# Side-chain replacements in a minibinder against a Tox-REase-2 domain

A binder at this site must cover a largely helical surface where nonpolar side chains lie among arginines, histidines and an aspartate. The chemical problem is to exclude water from the former without leaving the latter buried and unpaired. The target is a Tox-REase-2 domain-containing protein from Streptomyces bathyalis, possibly represented by one domain, and the binder has 66 residues.

Target sequence: MRVSGSPEYGVHIPRGISASNRLMVDGMRDRDGMAVEAKYVKNEGRDCYRTVDELRRAHHGESRRDFMFEKDREELVKYQAAVQHPGNSEMRGVETVTNYRDAVPYWRVMMAAYGIKGYSRYVP

Starting binder: MKIAEVKRLVRRAGPGSPDYETVLRRLDGLDDSTTREEVELHLFVMALRFGYSADEAEEFVRRILN

A model of the two together, with the target as the first chain:
């Protein structure tokens, strides 16, 4: 029987923050309890807009990336809820993995501000 | 920036406030390699999470780090 390493890793979240009571994460690492979330940037060799400067501009109405940041915040709320949910006792934190080095500080700062245990990692 | 110093400034700006206590806890996710700009954004985002407008969040950051 083939065991899929696919994104069937559903963790509990409250219904009030989503239509579903489950959040599907890209992976779950048993040895440290990290839910692994891939944050790959498709524009290889081009600017990544997940930066501190661009986020600040967005909150002053000066960025064309408002929708991207809104989606990120919605996701972070779900991560926060998942890490704190009593039904997810095996989940210790979230690891965001990105192929763009300049996005690492963005994810680290955002996770810290949302109280999400874990870390952000660059993988080329 | 020394995160211990940032925490001291937060405590000075709003002792006993629930929002400022939350800021103190969330600063534990940062280390001393964090730049001033990144600390400013962290505090700015915290203020937005508390329901501040963008202008109010900028003032929040200024009052702490002044």
């Amino acid at each position: 029987m083939r065991v899929s390493g696919s994104p069937e890793y559903g963790v509990h979240i409250p219904r009030g923050i989503s239509a579903s009571n489950r959040l599907m994460v890209d992976g779950m690492r048993d040895r440290d309890g990290m839910a692994v979330e891939a944050k790959y940037v498709k524009n290889e060799g081009r600017d990544c807009y997940r930066t501190v400067d661009e986020l600040r501009r967005a909150h002053h109405g000066e960025s064309r990336r408002d929708f991207m940041f809104e989606k990120d915040r919605e996701e972070l709320v779900k991560y926060q809820a998942a890490v704190q949910h009593p039904g997810n006792s095996e989940m210790r934190g979230v690891e965001t993995v990105t192929n763009y080095r300049d996005a690492v500080p963005y994810w680290r700062v955002m996770m810290a501000a949302y109280g999400i245990k874990g870390y952000s990692r660059y993988v080329p | 920036m020394k995160i211990a110093e940032v925490k001291r400034l937060v405590r000075r700006a709003g002792p006993g406030s629930p929002d400022y206590e939350t800021v103190l806890r969330r600063l534990d996710g940062l280390d001393d390699s964090t730049t001033r700009e990144e600390v400013e954004l962290h505090l700015f985002v915290m203020a937005l999470r508390f329901g501040y407008s963008a202008d109010e969040a900028e003032e929040f950051v200024r009052r702490i780090l002044n």

All structures and binding changes described here are computed predictions, not laboratory measurements. Each variant replaces binder residues in the baseline, the best design so far, and is compared with it.

## A to D at position 54

Binder A54, in helix 4, rests against target H59. With aspartate here, the variant underperforms severely in silico and is discarded. No reliable complex is predicted. A plausible reason is that a carboxylate is too large, or too costly to dehydrate, where a methyl group fits.

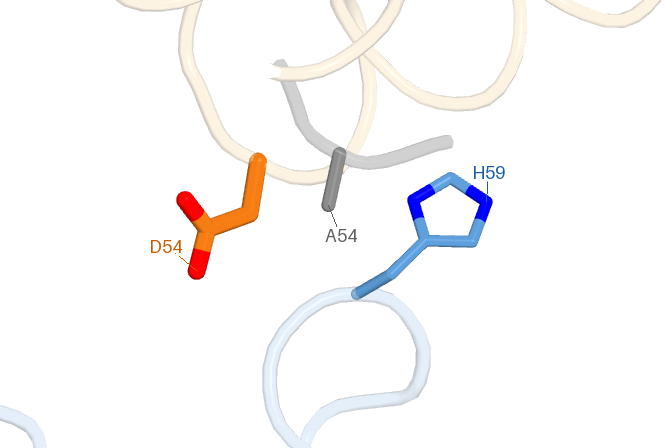
A to D at position 54, with the old side chain gray, the new one orange and target H59 blue. Only one of the repeated predictions is pictured each time, with dashes for its possible hydrogen bonds; only those that persist from model to model count as bonds in the text.

## F to L at position 44

Binder F44, in helix 3, also lies against target H59. Leucine is predicted to impair binding greatly, so the starting design remains the baseline. The variant's placement on the target is uncertain. Since leucine is also nonpolar, the ring's shape or reach probably matters.

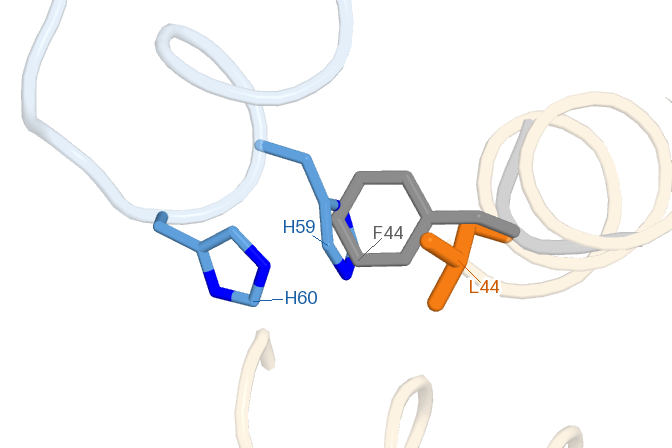
F to L at position 44, beside target H59 and H60.

## H to F at position 42 and R to M at position 49

In helix 3, H42 covers target A112 and A113, while R49 hydrogen-bonds to target Q80 and leans on Y114. The variant outperforms the baseline in silico, and both replacements are carried forward. F42 covers the same alanines, and M49 meets target A113 and Y114 without the hydrogen bond. Nonpolar side chains probably suit this patch better, although neither replacement can be credited alone.

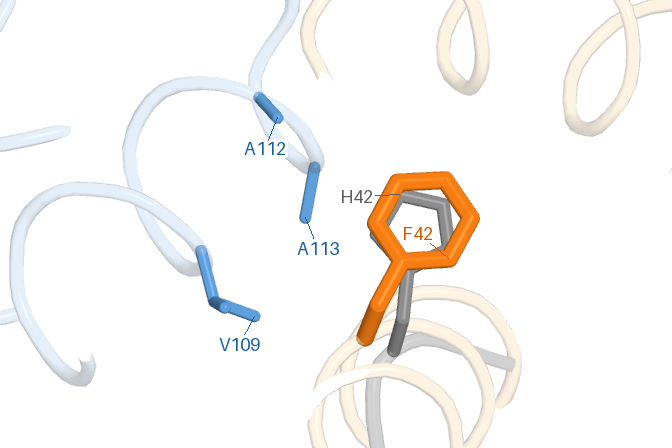
H to F at position 42, with target V109, A112 and A113.

## D to T at position 55

Binder D55, in helix 4, only grazes target H60. The predicted effect is neutral, and the baseline stands. Threonine makes equally marginal contact, suggesting that the charge here contributes little.

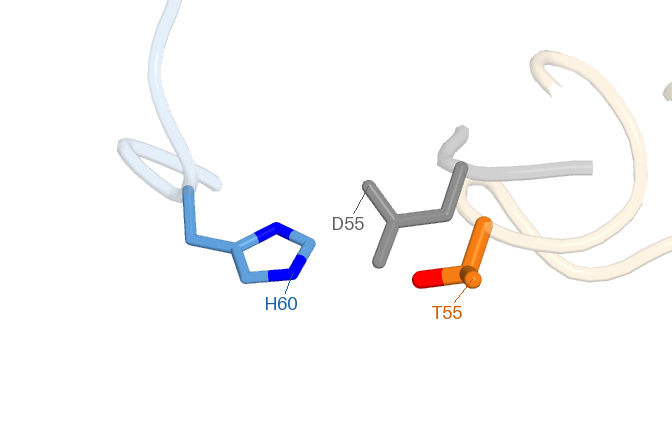
D to T at position 55, near target H60.

## F to D at position 42 and F to I at position 44

F42 covers target A112 and A113, and in this baseline F44 contacts target L55 and R56. The pair is expected to hurt binding severely and is dropped. No dependable binding geometry emerges. Burying a charge against alanines is probably unfavorable, but losing the ring at position 44 could suffice, as the leucine variant suggests.

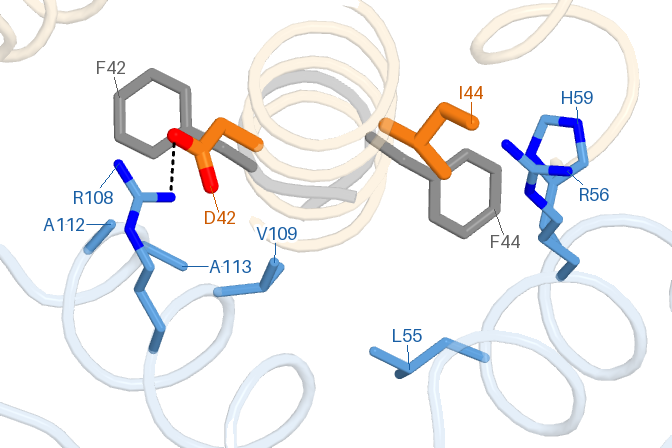
F to D at position 42 and F to I at position 44, with target residues including L55, R56, A112 and A113.

## V to W at position 45 and E to Q at position 58

V45, in helix 3, contacts target M110 and A113, while E58, in helix 4, forms a salt bridge with target R56. The predicted effect is negative, and neither replacement is kept. W45 reaches target L55, F69, R73 and M110, and Q58 hydrogen-bonds to the backbone of target H59. Binder E37 now pairs with target R56, but binder L41 and L48 lose target V109 and H59, respectively. The bulky indole may disturb neighboring packing, though its effect is not isolated.

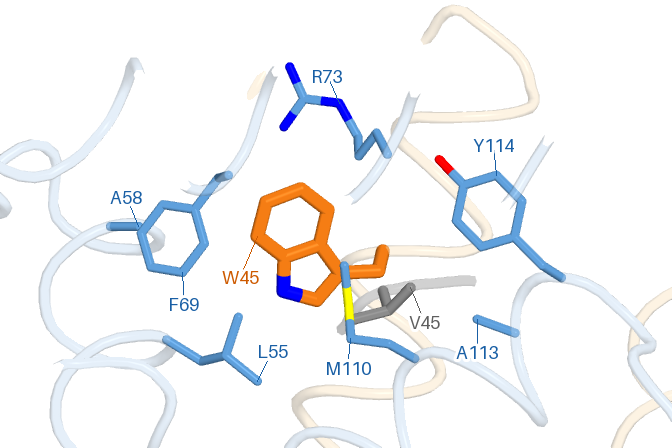
V to W at position 45, among target residues including L55, F69, R73 and M110.

## L to Q at position 30

Binder L30 sits in a loop against target V109 and A112. Predicted binding is essentially unchanged, so leucine stays. Glutamine merely brushes target A112, which suggests that this loop's packing is dispensable.

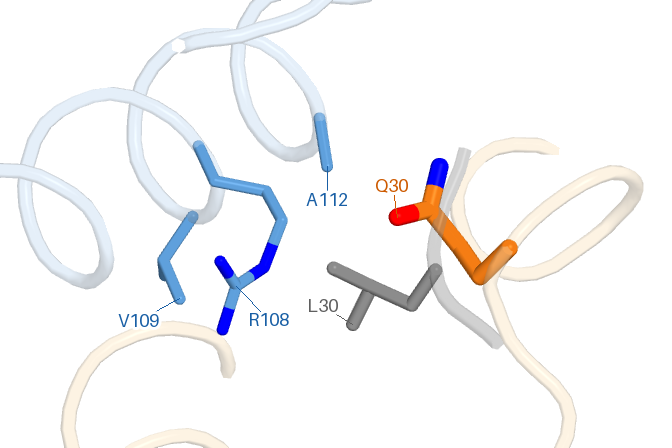
L to Q at position 30, with target R108, V109 and A112.

## E to W at position 38 and D to L at position 55

E38, in helix 3, forms a salt bridge with target R108 and lies along P105 and V109; binder D55 skims target H60. This variant underperforms by a wide margin in silico and is set aside. W38 contacts target V109 and A112 but cannot form the bridge, and binder L55 has no persistent partner. Contacts also shift elsewhere. Given the earlier tolerance at position 55, lost charge and added bulk at position 38 are the likelier causes.

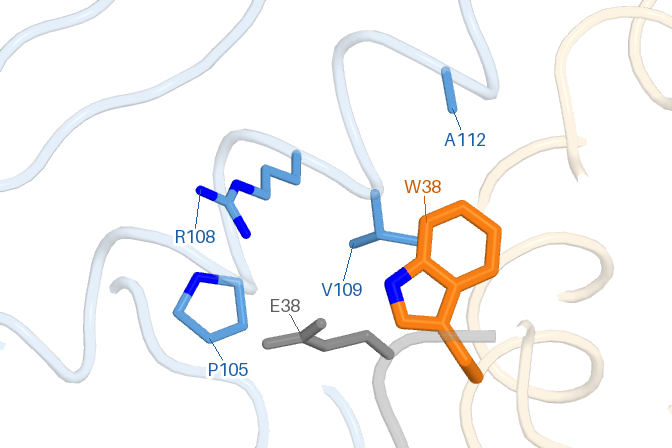
E to W at position 38, with target P105, R108, V109 and A112.

## A to Q at position 13

Binder A13, in helix 1, makes no sustained target contact. The variant performs like the baseline in silico and is not adopted. Glutamine also stays clear of the target, which probably explains the indifference.

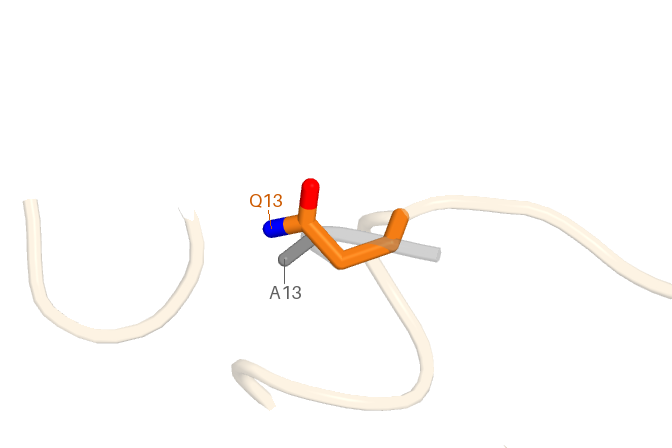
A to Q at position 13, with no target residue near enough to draw.

## M to F at position 49

Binder M49 rests on target A113 and Y114. Phenylalanine is expected neither to help nor to hurt, and methionine is retained. The ring meets the same residues, so this position appears to accept different nonpolar shapes.

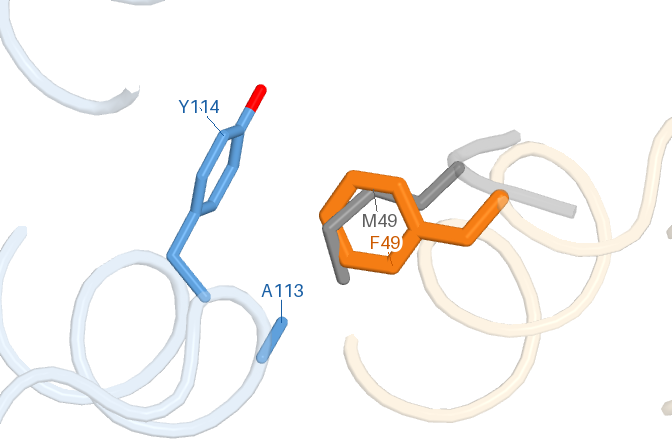
M to F at position 49, against target A113 and Y114.

## E to R at position 38 and F to W at position 44

E38 pairs with target R108 and touches P105 and V109, while binder F44 contacts target L55 and R56. The predicted effect is strongly negative, leaving the baseline in place. The modelled complex is too uncertain to assign contacts. Repulsion between binder R38 and target R108, crowding by tryptophan, or both could be responsible.

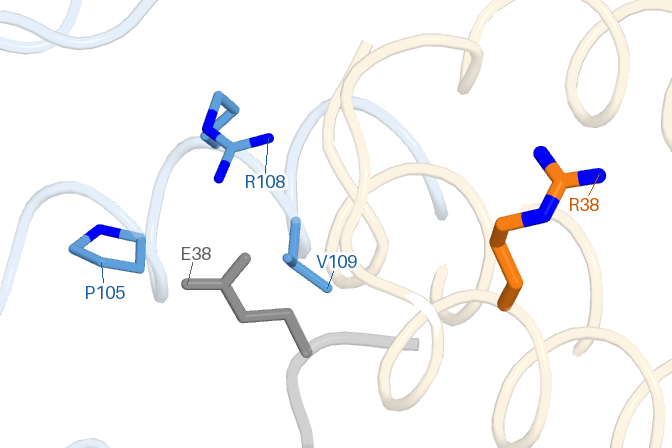
E to R at position 38, overlaid on the earlier design's pose, with target P105, R108 and V109.

## L to A at position 41

Binder L41, in helix 3, contacts target V52 and V109. Alanine is predicted to improve binding, and this variant becomes the baseline. A41 still touches target V52, and binder V45 gains contact with target L55. Leucine's branched side chain may fit awkwardly here, so that its removal lets the helix settle.

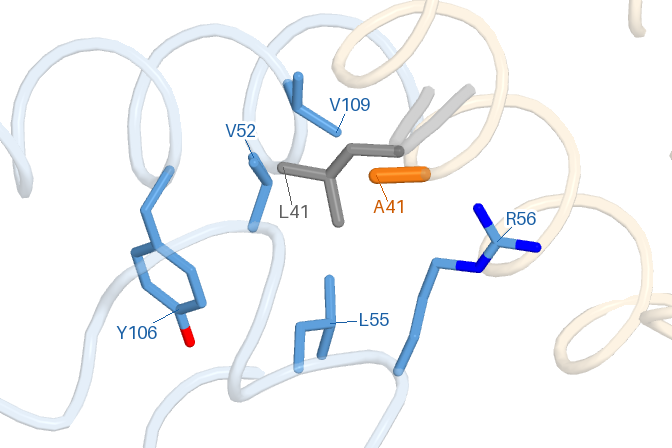
L to A at position 41, with target V52, L55, R56, Y106 and V109.

## E to D at position 38 and E to R at position 58

E38 bridges to target R108 and contacts V52, P105 and V109. Binder E58 bridges to target R56 and hydrogen-bonds to H60. Together the replacements leave predicted binding about level and are not retained. D38 only skirts the nonpolar residues, R58 hydrogen-bonds to target H60, and both salt bridges disappear along with some nearby packing. The contacts do not explain why these losses cost so little.

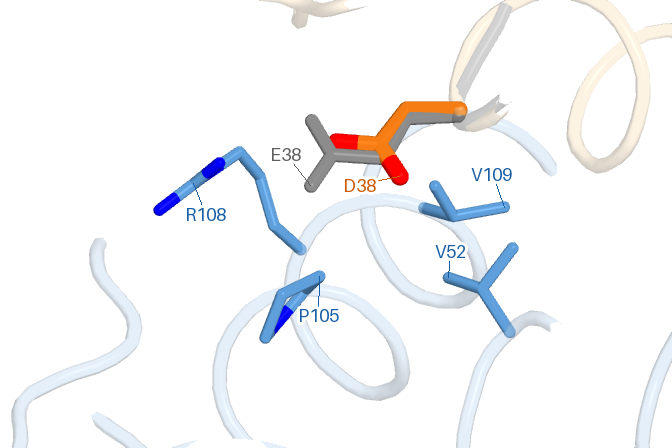
E to D at position 38, with target V52, P105, R108 and V109.

## A to R at position 41

Binder A41 touches only target V52. The arginine variant outperforms the baseline in silico and takes its place. R41 runs along target V52, L55 and R56 and hydrogen-bonds to H59, although binder E40 loses a salt bridge to target R56. Small size alone therefore cannot explain the preferences here. A flexible chain may avoid leucine's awkward fit while reaching a polar partner.

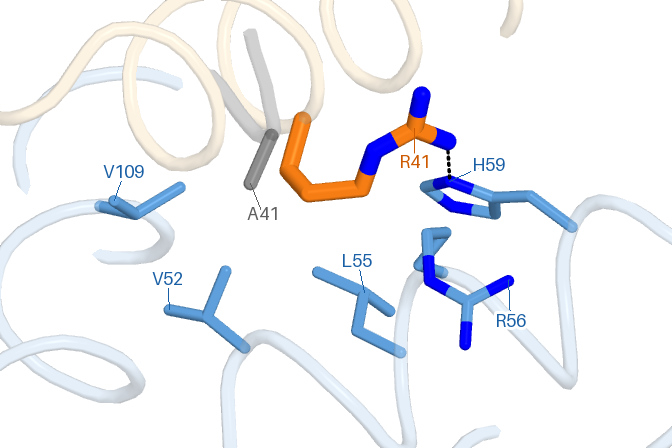
A to R at position 41, with target V52, L55, R56, H59 and V109.

## R to N at position 26 and F to H at position 44

R26, in helix 2, hydrogen-bonds to the backbone of target A113 and lies across A112, Y114 and G115. Binder F44 now rests on target H59. The combination is predicted to impair binding and is rejected. N26 keeps the hydrogen bond but loses the packing. H44 still meets target H59, whose hydrogen bond with binder R41 is lost. Shorter reach at position 26 or a more polar ring at position 44 could account for the decline.

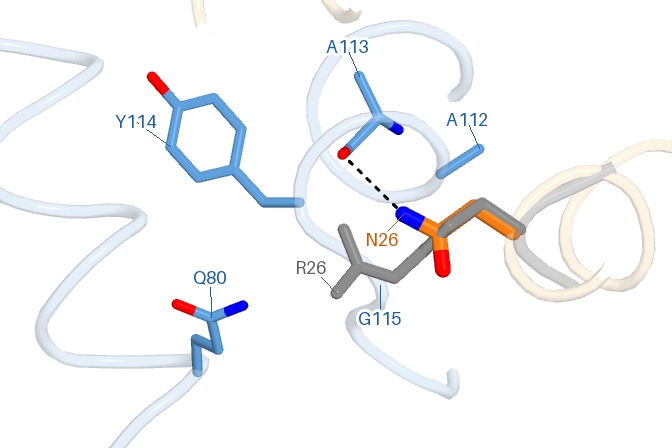
R to N at position 26, with target Q80, A112, A113, Y114 and G115.

## E to D at position 37 and E to F at position 58

E37, in helix 3, touches target V52 and pairs with R56, close to the like-charged D53. Binder E58 now has only glancing contact with target H60. No appreciable change in binding is predicted, and the baseline is kept. D37 preserves both charge interactions, and F58 lies against target H60. Binder positions 37 and 41 both lose target V52, so gains and losses may cancel.

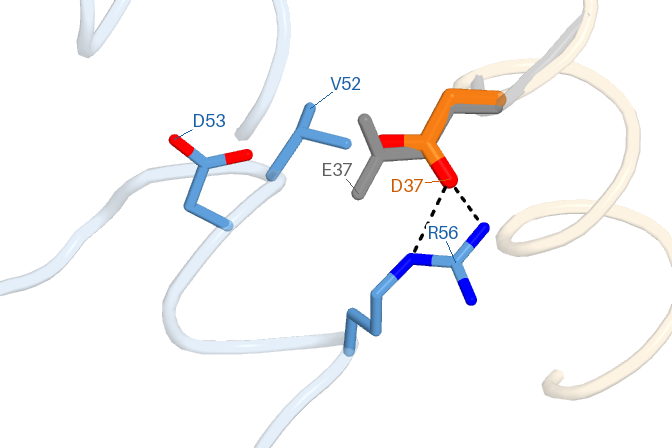
E to D at position 37, with target V52, D53 and R56.

## The resulting design and what the predictions favor

The best design carries L to R at position 41, H to F at position 42 and R to M at position 49. It far outperforms the start in silico, with a confidently predicted interface.

Final binder: MKIAEVKRLVRRAGPGSPDYETVLRRLDGLDDSTTREEVERFLFVMALMFGYSADEAEEFVRRILN

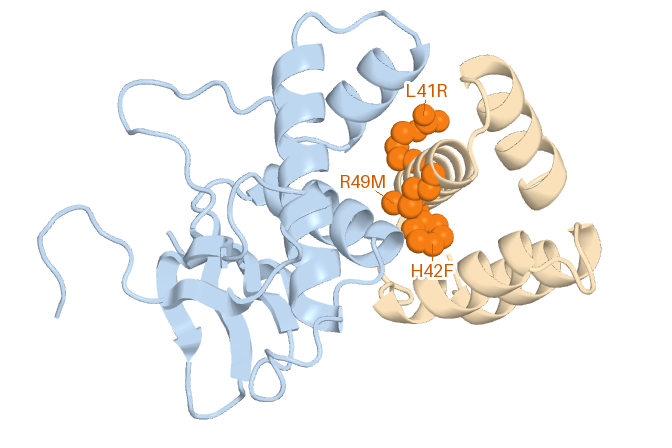
The final complex, with the target pale blue, the binder pale orange and side chains that differ from the start as orange spheres.

The predictions favor an interface carried by binder helix 3. Nonpolar residues suit the patch around target A112, A113 and Y114: phenylalanine at position 42 together with methionine or phenylalanine at position 49, alongside binder V45 and M46. Toward target V52 and H59, position 41 favors arginine over alanine, and alanine over leucine. Position 44 favors phenylalanine, since every variant lacking it underperforms, although only leucine is tested alone.

Paired replacements give weaker support for keeping a long arginine at position 26, a compact residue at position 45 and an acidic residue at position 38, though its salt bridge to target R108 appears dispensable. The predictions argue against aspartate at position 54 and, less directly, against aspartate at position 42 or tryptophan or arginine at position 38. Binder positions 13, 30, 37, 55 and 58 each accept some change without a predicted gain.